Designing a minibinder against dermatopontin

The target was dermatopontin, an extracellular matrix protein, here from a freshwater snail of the Lymnaeoidea. The site was a patch of strands and neighbouring loops, mixing aromatic, aliphatic and charged side chains.

Target sequence: MRILCIAFVTLAITSGTLAGNINAFDQPFAFSCPAKKIISYISSVHDNFYEDRRWEIHCRSEGQTSGCVNSDDYVNNFDNPVFFLCPGSKVLTGIESYHHDHYEDRRFKFQCCDVTERIPSNCYTTANMNEWDGKLTMLVPEGQAIVGVFSHHNDFYEDRLFSFRLCTL

The binder was an 86-residue helical miniprotein.

Starting sequence: QEDDLEEFFEKIIESVLKNNRQFAKEGGKYSLEELREYMTEFIEFYFKEMKDNDDDPDLDEEEMEEILEKALEILEEELEEEEEDQ

Structure prediction before any mutation:
């Protein structure tokens, strides 16, 4: 009985439920949703000693995904804004980023996929989902998807504010 | 304040052009109407954020719209130029 209980706990740990920060401070990360899932949750915590953020990203099934594309290069230069929109009718399914100590900032790449038989509609841009040095929390409402990301950097805080473009699927 | 906003939108234009080029193989031309809607909502968001942080800009809405329209005109021209070069 103990061995069976331990085995079940171990299996749960190895599932997609290991939701935690995907990077250490100052380290790069590359995250993509599993097949047939889209990003449903993003959070990030800033640390003033590292002047960087750790990230947590979750996905959910919202429909079948296909036609995934990734940017070949980062969408922003250091200290410059991120103004990103998924091409066509695609939605956000992945994020890649790295930090540079000189700039105390990050560059981002994004992955976007089609959701079969669904076209984003009734789109809107959120408020900032964090304050300077504050926790970012973007909980994507059921039936919606992220199609765009905006972020700008501030040299005084050595941090970024983030907002998102959301659409109904 | 006006010069800072113009410089900020120039950096956004650079980002959009870079992204458009990166997605070109997938038919990655952005709809100018969608970009206008997004940038318009972004300007409203940006000013609301500045007011919420007690950083009220000296620019009125008319000046903001003028800067936005100038930035969108530049963006449209550059996107058309890149399409012809492909």
């Amino acid at each position: 009985m103990r061995i069976l209980c331990i085995a079940f706990v171990t299996l749960a740990i190895t599932s997609g439920t290991l939701a935690g920060n995907i990077n250490a401070f100052d380290q790069p990360f590359a995250f993509s949703c599993p097949a047939k899932k889209i990003i449903s949750y993003i959070s990030s915590v800033h640390d003033n000693f590292y002047e960087d953020r750790r990230w947590e990203i979750h996905c959910r099934s919202e429909g079948q995904t296909s036609g995934c594309v990734n940017s070949d290069d980062y969408v922003n230069n250091f200290d410059n804004p991120v103004f990103f929109l998924c091409p066509g009718s695609k939605v956000l399914t992945g994020i890649e980023s790295y930090h540079h100590d000189h700039y105390e900032d990050r560059r981002f790449k994004f992955q976007c996929c089609d959701v079969t038989e669904r076209i984003p509609s009734n789109c809107y841009t959120t408020a900032n989902m964090n304050e300077w040095d504050g926790k970012l929390t973007m909980l994507v409402p059921e039936g919606q998807a992220i199609v765009g990301v905006f972020s700008h950097h501030n040299d005084f805080y050595e941090d970024r504010l983030f907002s998102f473009r959301l659409c109904t699927l | 304040q006006e010069d800072d906003l113009e410089e900020f939108f120039e950096k956004i234009i650079e980002s959009v052009l870079k992204n458009n080029r990166q997605f070109a193989k997938e038919g990655g031309k952005y709809s100018l109407e969608e970009l206008r809607e997004y940038m318009t909502e972004f300007i409203e968001f940006y000013f609301k954020e500045m007011k919420d942080n007690d950083d009220d800009p000296d620019l009125d809405e008319e000046e903001m719209e003028e800067i936005l329209e100038k930035a969108l005109e530049i963006l449209e021209e550059e996107l058309e130029e890149e399409e012809e070069d492909q």

All structures and binding effects here were predicted by a model, and none is an experimental finding. Each round mutated the best binder so far, called the reference. The first reference was the starting design, for which no reliable binding pose was predicted.

Round 1 made K11->M and E26->K in the binder's first helix. Against the reference, the variant won on predicted affinity, and both mutations were kept. A defined pose emerged, with M11 against target N80 and P81, while K26 lay on target V69 and formed a salt bridge with D72. The old glutamate might have repelled that aspartate, although neither mutation was tested alone.

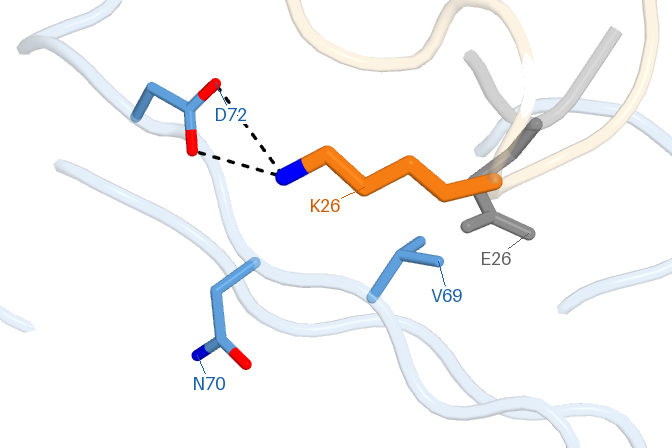
E26->K beside target V69, N70 and D72, with the old side chain gray, the new one orange and target residues blue, as in all close-ups. These views use one predicted model apiece and draw its polar contacts as dashes; some don't hold up in repeat predictions, and the text doesn't count them.

Round 2 combined M11->Q with F45->V in the second helix. Relative to the reference, predicted binding improved, and both were carried forward. Q11 kept methionine's contacts with target N80 and P81, and its amide plausibly suited that polar edge. F45 had found no lasting partner, whereas the smaller valine rested on target A127. Binder F8 also gained contact with target H152, and binder I12 with P81.

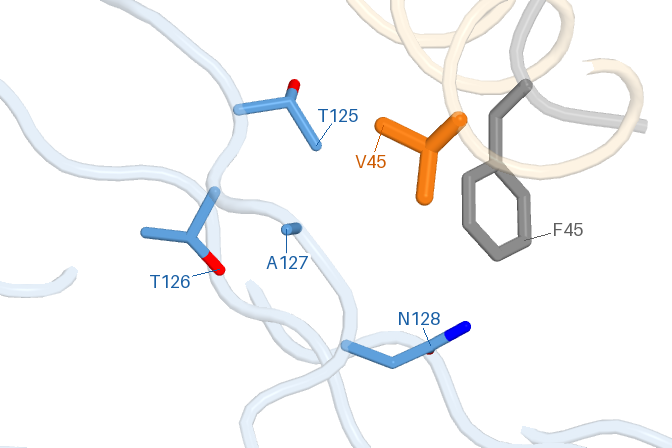
F45->V near target T125, T126, A127 and N128.

Round 3 made F42->G in the second helix. The model suggested that this left affinity higher, and the glycine stayed. F42 had pressed on target F83 and F150, while G42 only grazed T125 and F150. Yet binder I12 now reached target F150, binder Y38 reached G148, and binder E37 reached R165. Removing the ring probably let its neighbours settle closer: a side chain can make contacts and still be in the way.

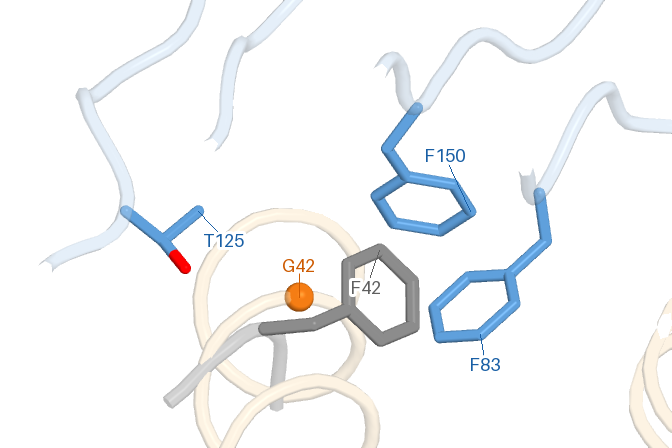
F42->G with target F83, T125 and F150.

Round 4 made V45->N and Y46->N. Modeling suggested that the binder lost much affinity, so the reference stood. N45 traded contact with target A127 for a hydrogen bond to the T126 backbone. N46 hydrogen-bonded to target H152 but gave up tyrosine's contact with F150. The new bonds apparently did not repay the lost nonpolar packing.

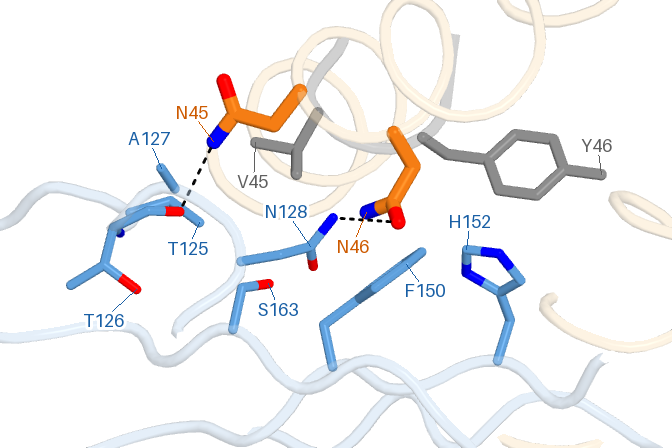
V45->N and Y46->N near target T126, A127, F150 and H152.

Round 5 made E2->L and V45->W, which pushed predicted binding sharply downward, and both were dropped. Binder position 2 had no persistent contact either way. W45 spread over target F83, F150, S151 and H152 and hydrogen-bonded to S163, but binder F8 came away from F150 and H152, and binder I12 from P81. The indole seemed to displace the first helix.

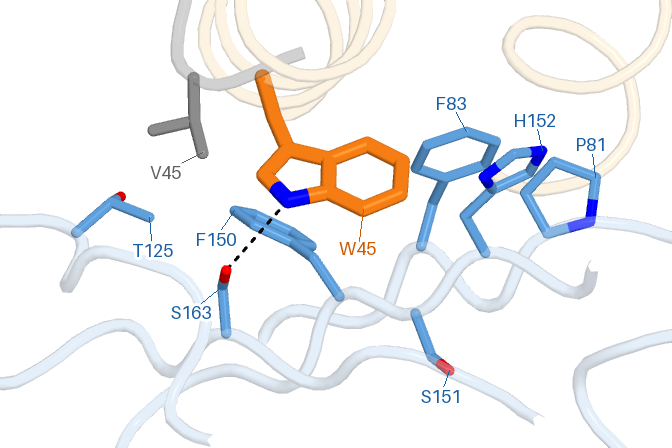
V45->W near target F83, F150, H152 and S163, with the old binder laid onto the new pose.

Round 6 made G42->R. Predicted binding suffered badly, and glycine was retained. The model could no longer place the binder with confidence. Where glycine had skimmed target T125 and F150, there was probably no room for a long, charged side chain.

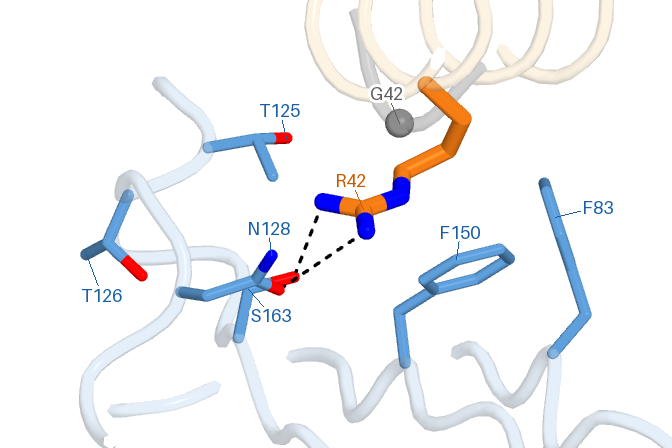
G42->R near target F83, T125 and F150.

Round 7 made N19->L in the first helix and M39->L in the second. Against the reference, the variant lost heavily on predicted affinity and was discarded. Position 19 switched from target V75 to F84, while L39 failed to keep methionine's contact with target F83. The pose shifted, parting binder F8 from target F150 and H152. Branched leucine may have lacked methionine's reach, but this round could not separate the mutations.

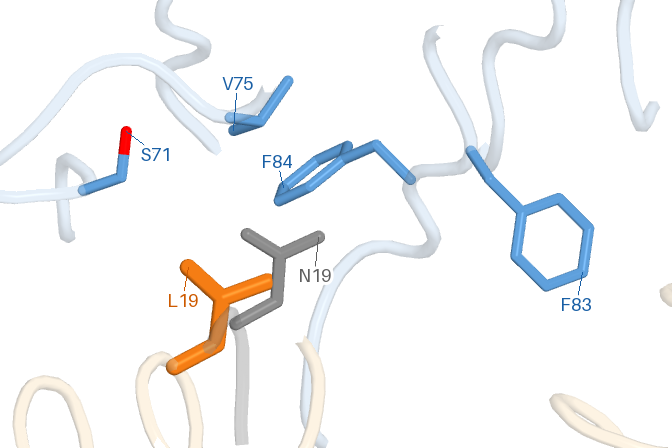
N19->L among target S71, V75, F83 and F84.

Round 8 made I12->V and K18->A in the first helix. Predicted binding deteriorated, and neither was kept. Valine, a carbon shorter, still met target P81 and F83 but missed F150. Alanine gave up lysine's salt bridge with target D73 and its hydrogen bond to the Y74 backbone, although it also removed a positive charge near R107. Either trimming could have been costly.

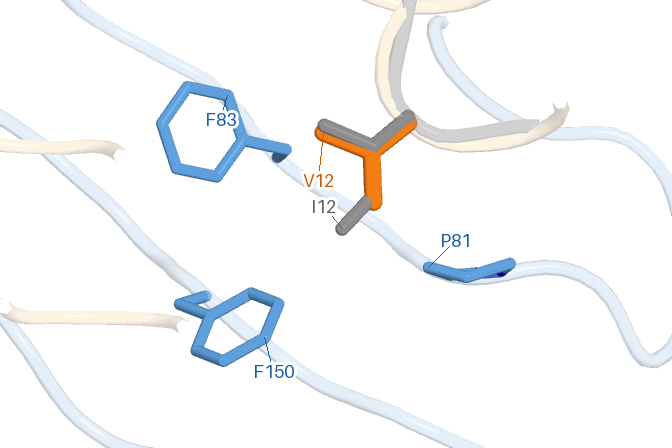
I12->V with target P81, F83 and F150.

Round 9 made E37->Q and Y38->T in the second helix. These appeared to leave computed affinity lower, and the reference held. Neutral Q37 lost the salt bridge with target R165. T38 hydrogen-bonded to that arginine and still touched target F83 and L85, but lacked tyrosine's contact with G148 and its bonds to the V149 and F150 backbone. The lost charge, the lost ring or both may have mattered.

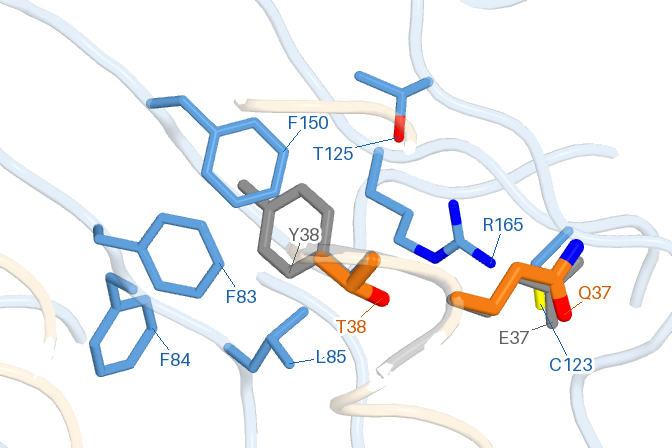
Y38->T and E37->Q near target F83, L85, F150 and R165.

Round 10 made G42->Y and V45->F. Modeling suggested a large loss of affinity, and both were rejected. No dependable pose remained. Two rings had replaced small residues facing target T125, A127 and F150, so crowding was a likely cause.

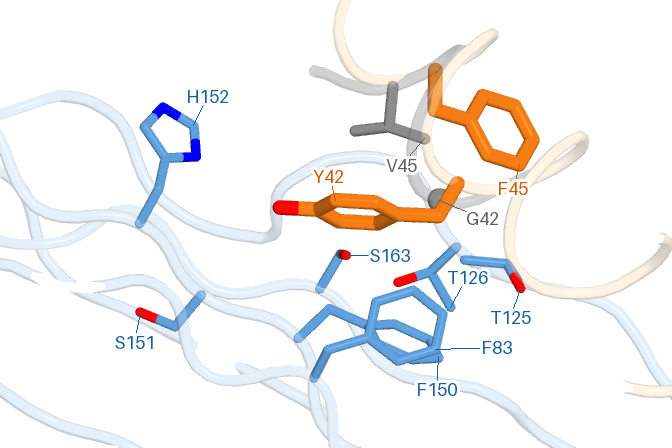
V45->F and G42->Y near target F83, T125, F150 and H152.

Round 11 made Y46->R, which left predicted binding about where it was, so the reference kept its tyrosine. Arginine lay against target F150 and H152 as tyrosine had, adding a hydrogen bond to H152. Its long stem and flat guanidinium group could apparently stand in for a ring.

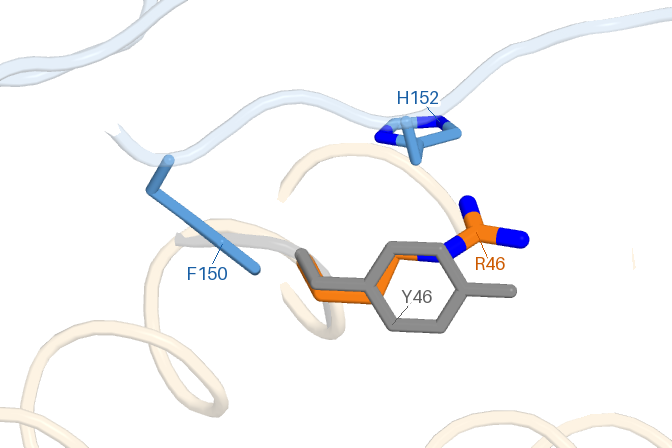
Y46->R with target F150 and H152.

Round 12 made K18->E, K26->H and E49->D. Predicted binding suffered greatly, and none was adopted. E18 lost lysine's pairing with target D73. H26 still touched target V69 but lost the D72 salt bridge and a hydrogen bond to the N70 backbone. In the second helix, D49 hydrogen-bonded to target H152 instead of W132. Withdrawing positive charge from an acidic loop was one plausible cause.

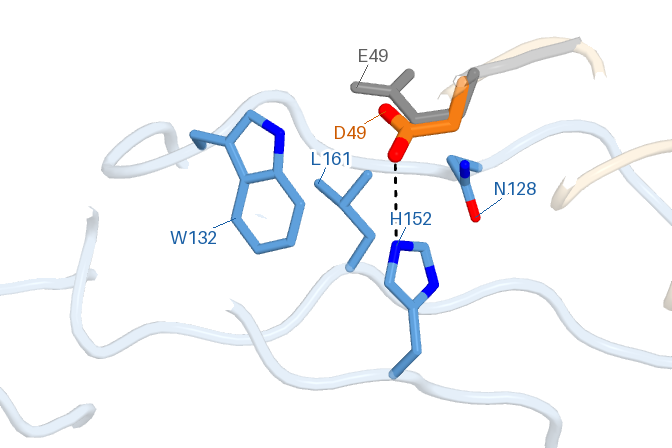
E49->D with target N128, W132, H152 and L161.

Round 13 made F23->M in the first helix, together with G42->N. Against the reference, the variant lost by a wide margin on predicted affinity and was set aside. M23 kept target F84 and P87 but lacked the ring's contacts with V69 and N70. N42 leaned on target F150, while binder Y38 lost its bond to that residue's backbone and binder Y46 its packing there. Poorer coverage at 23 and crowding at 42 could both have contributed.

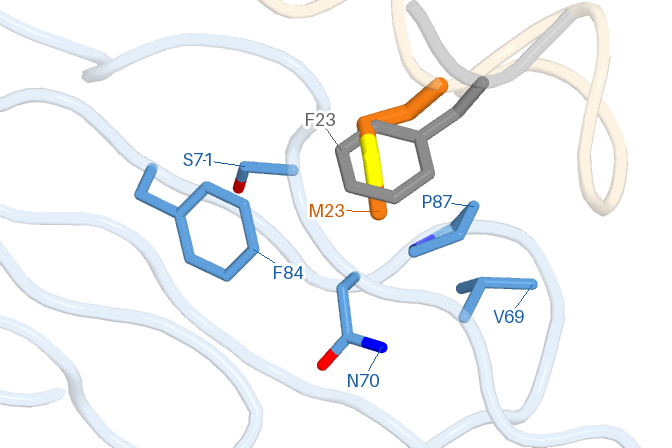
F23->M among target V69, N70, S71, F84 and P87.

Round 14 made N19->L, Y38->F and Y46->R. Predicted binding improved, and all three entered the reference. L19 kept target V75 and added F84. F38 gave up tyrosine's backbone hydrogen bonds but packed more widely, taking in target T125, V149 and F150. R46 again bonded to target H152, while binder K18 let go of D73. Since Y46->R alone had changed little, the gain probably came from the more hydrophobic residues at 19 and 38. The result also cast suspicion on M39->L in round 7.

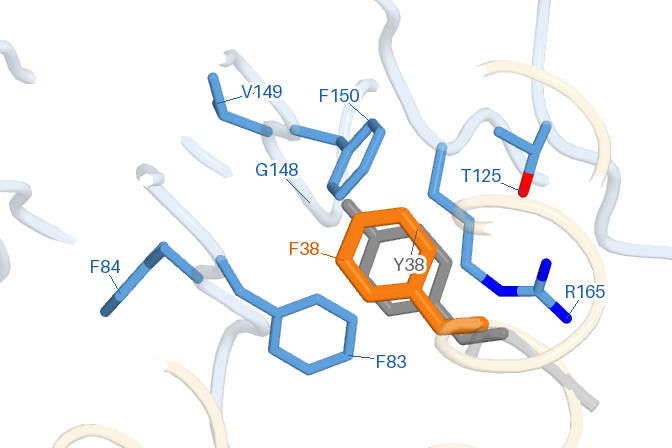
Y38->F near target F83, T125, G148, V149, F150 and R165.

Round 15 made E34->H, V45->Y and R46->H in the second helix. These seemed to leave computed affinity far lower, and the reference stood. H34 met target P87, where glutamate had only brushed L85 and G88. Y45 covered target F83 and F150 through H152, while H46 lost arginine's hold on F150 and H152. The pose moved and binder F8 left target P81 and F150, recalling the displacement seen with tryptophan at 45.

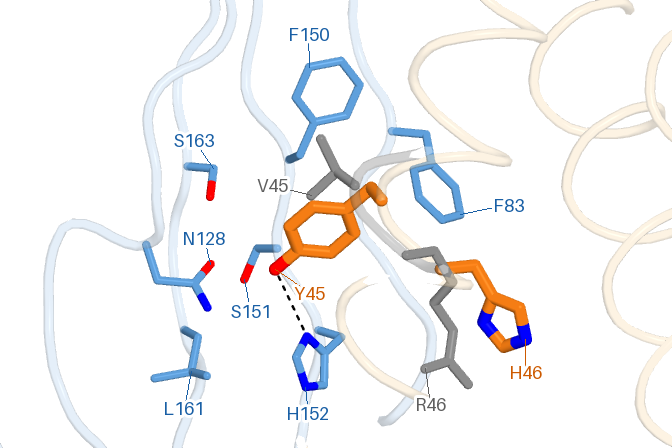
V45->Y and R46->H near target F83, F150 and H152, with the old binder laid onto the new pose.

Round 16 made V45->Y and E49->Q. Modeling suggested that the binder lost affinity, and neither was kept. Valine had sat lightly by target T126, N128 and S163, whereas tyrosine again spread onto F83 and F150. The pose shifted, and binder F8 lost target P81 and F150. Q49 kept target H152 but lost glutamate's hydrogen bond to W132 and its contact with L161, so the ring was not the only suspect.

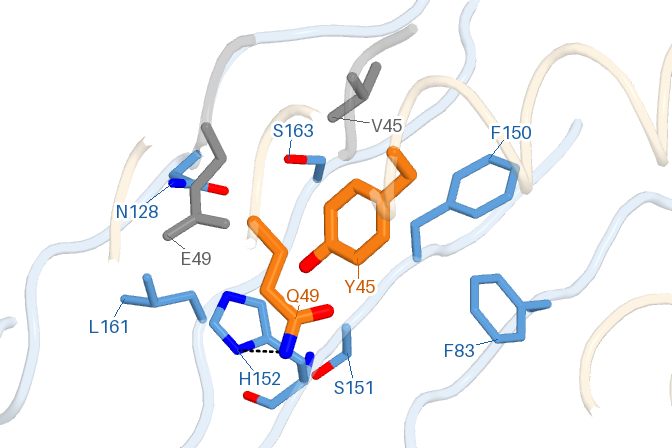
V45->Y and E49->Q near target F83, F150, H152 and L161, with the old binder laid onto the new pose.

Round 17 made F23->H and, in the loop between the helices, Y30->L. These pushed predicted binding steeply downward and were dropped. H23 hydrogen-bonded to the target L85 backbone and kept P87, but abandoned V69, N70, S71 and F84. L30 lost tyrosine's bond to that same backbone and its packing on target P87. This largely nonpolar surface seemed to prefer the larger rings.

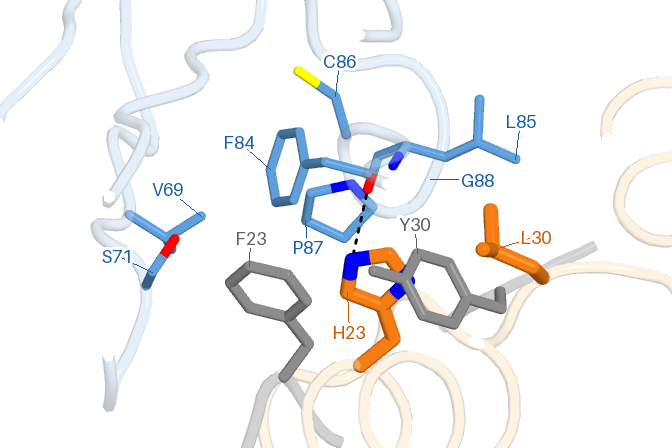
F23->H and Y30->L near target V69, F84, L85 and P87.

The best design overall came from round 14, with a confidently modelled interface and far better predicted binding than the start. Its net mutations were K11->Q, N19->L, E26->K, Y38->F, F42->G, F45->V and Y46->R.

Final sequence: QEDDLEEFFEQIIESVLKLNRQFAKKGGKYSLEELREFMTEGIEVRFKEMKDNDDDPDLDEEEMEEILEKALEILEEELEEEEEDQ

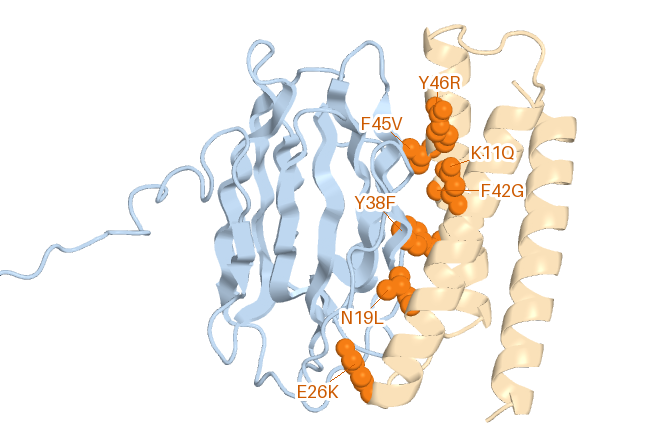
The final complex, with the target pale blue, the binder pale orange and side chains that differ from the start as orange spheres.

The predictions favored a hydrophobic core, with binder F8, I12, V16, F38 and M39 covering the patch around target P81, F83 and F150. Binder L19, F23 and Y30 extended that cover over target V75, F84, L85 and P87. At the rim they favored complementary polar groups: binder K26 facing target D72, binder E37 and E41 facing R165, binder Q11 bonding to N80, and binder E49 bonding to W132 and H152. Binder position 46 accepted tyrosine or arginine against target F150 and H152.

Just as much, they favored leaving room, with glycine at binder position 42 and valine at 45. The choices to avoid were larger residues at 42, rings or asparagine at 45, replacing the aromatics at 23, 30 and 38 with smaller side chains, and removing the rim's paired charges. Most of these preferences rested on mutations made in combination, and the clearest single lesson was to keep position 42 minimal.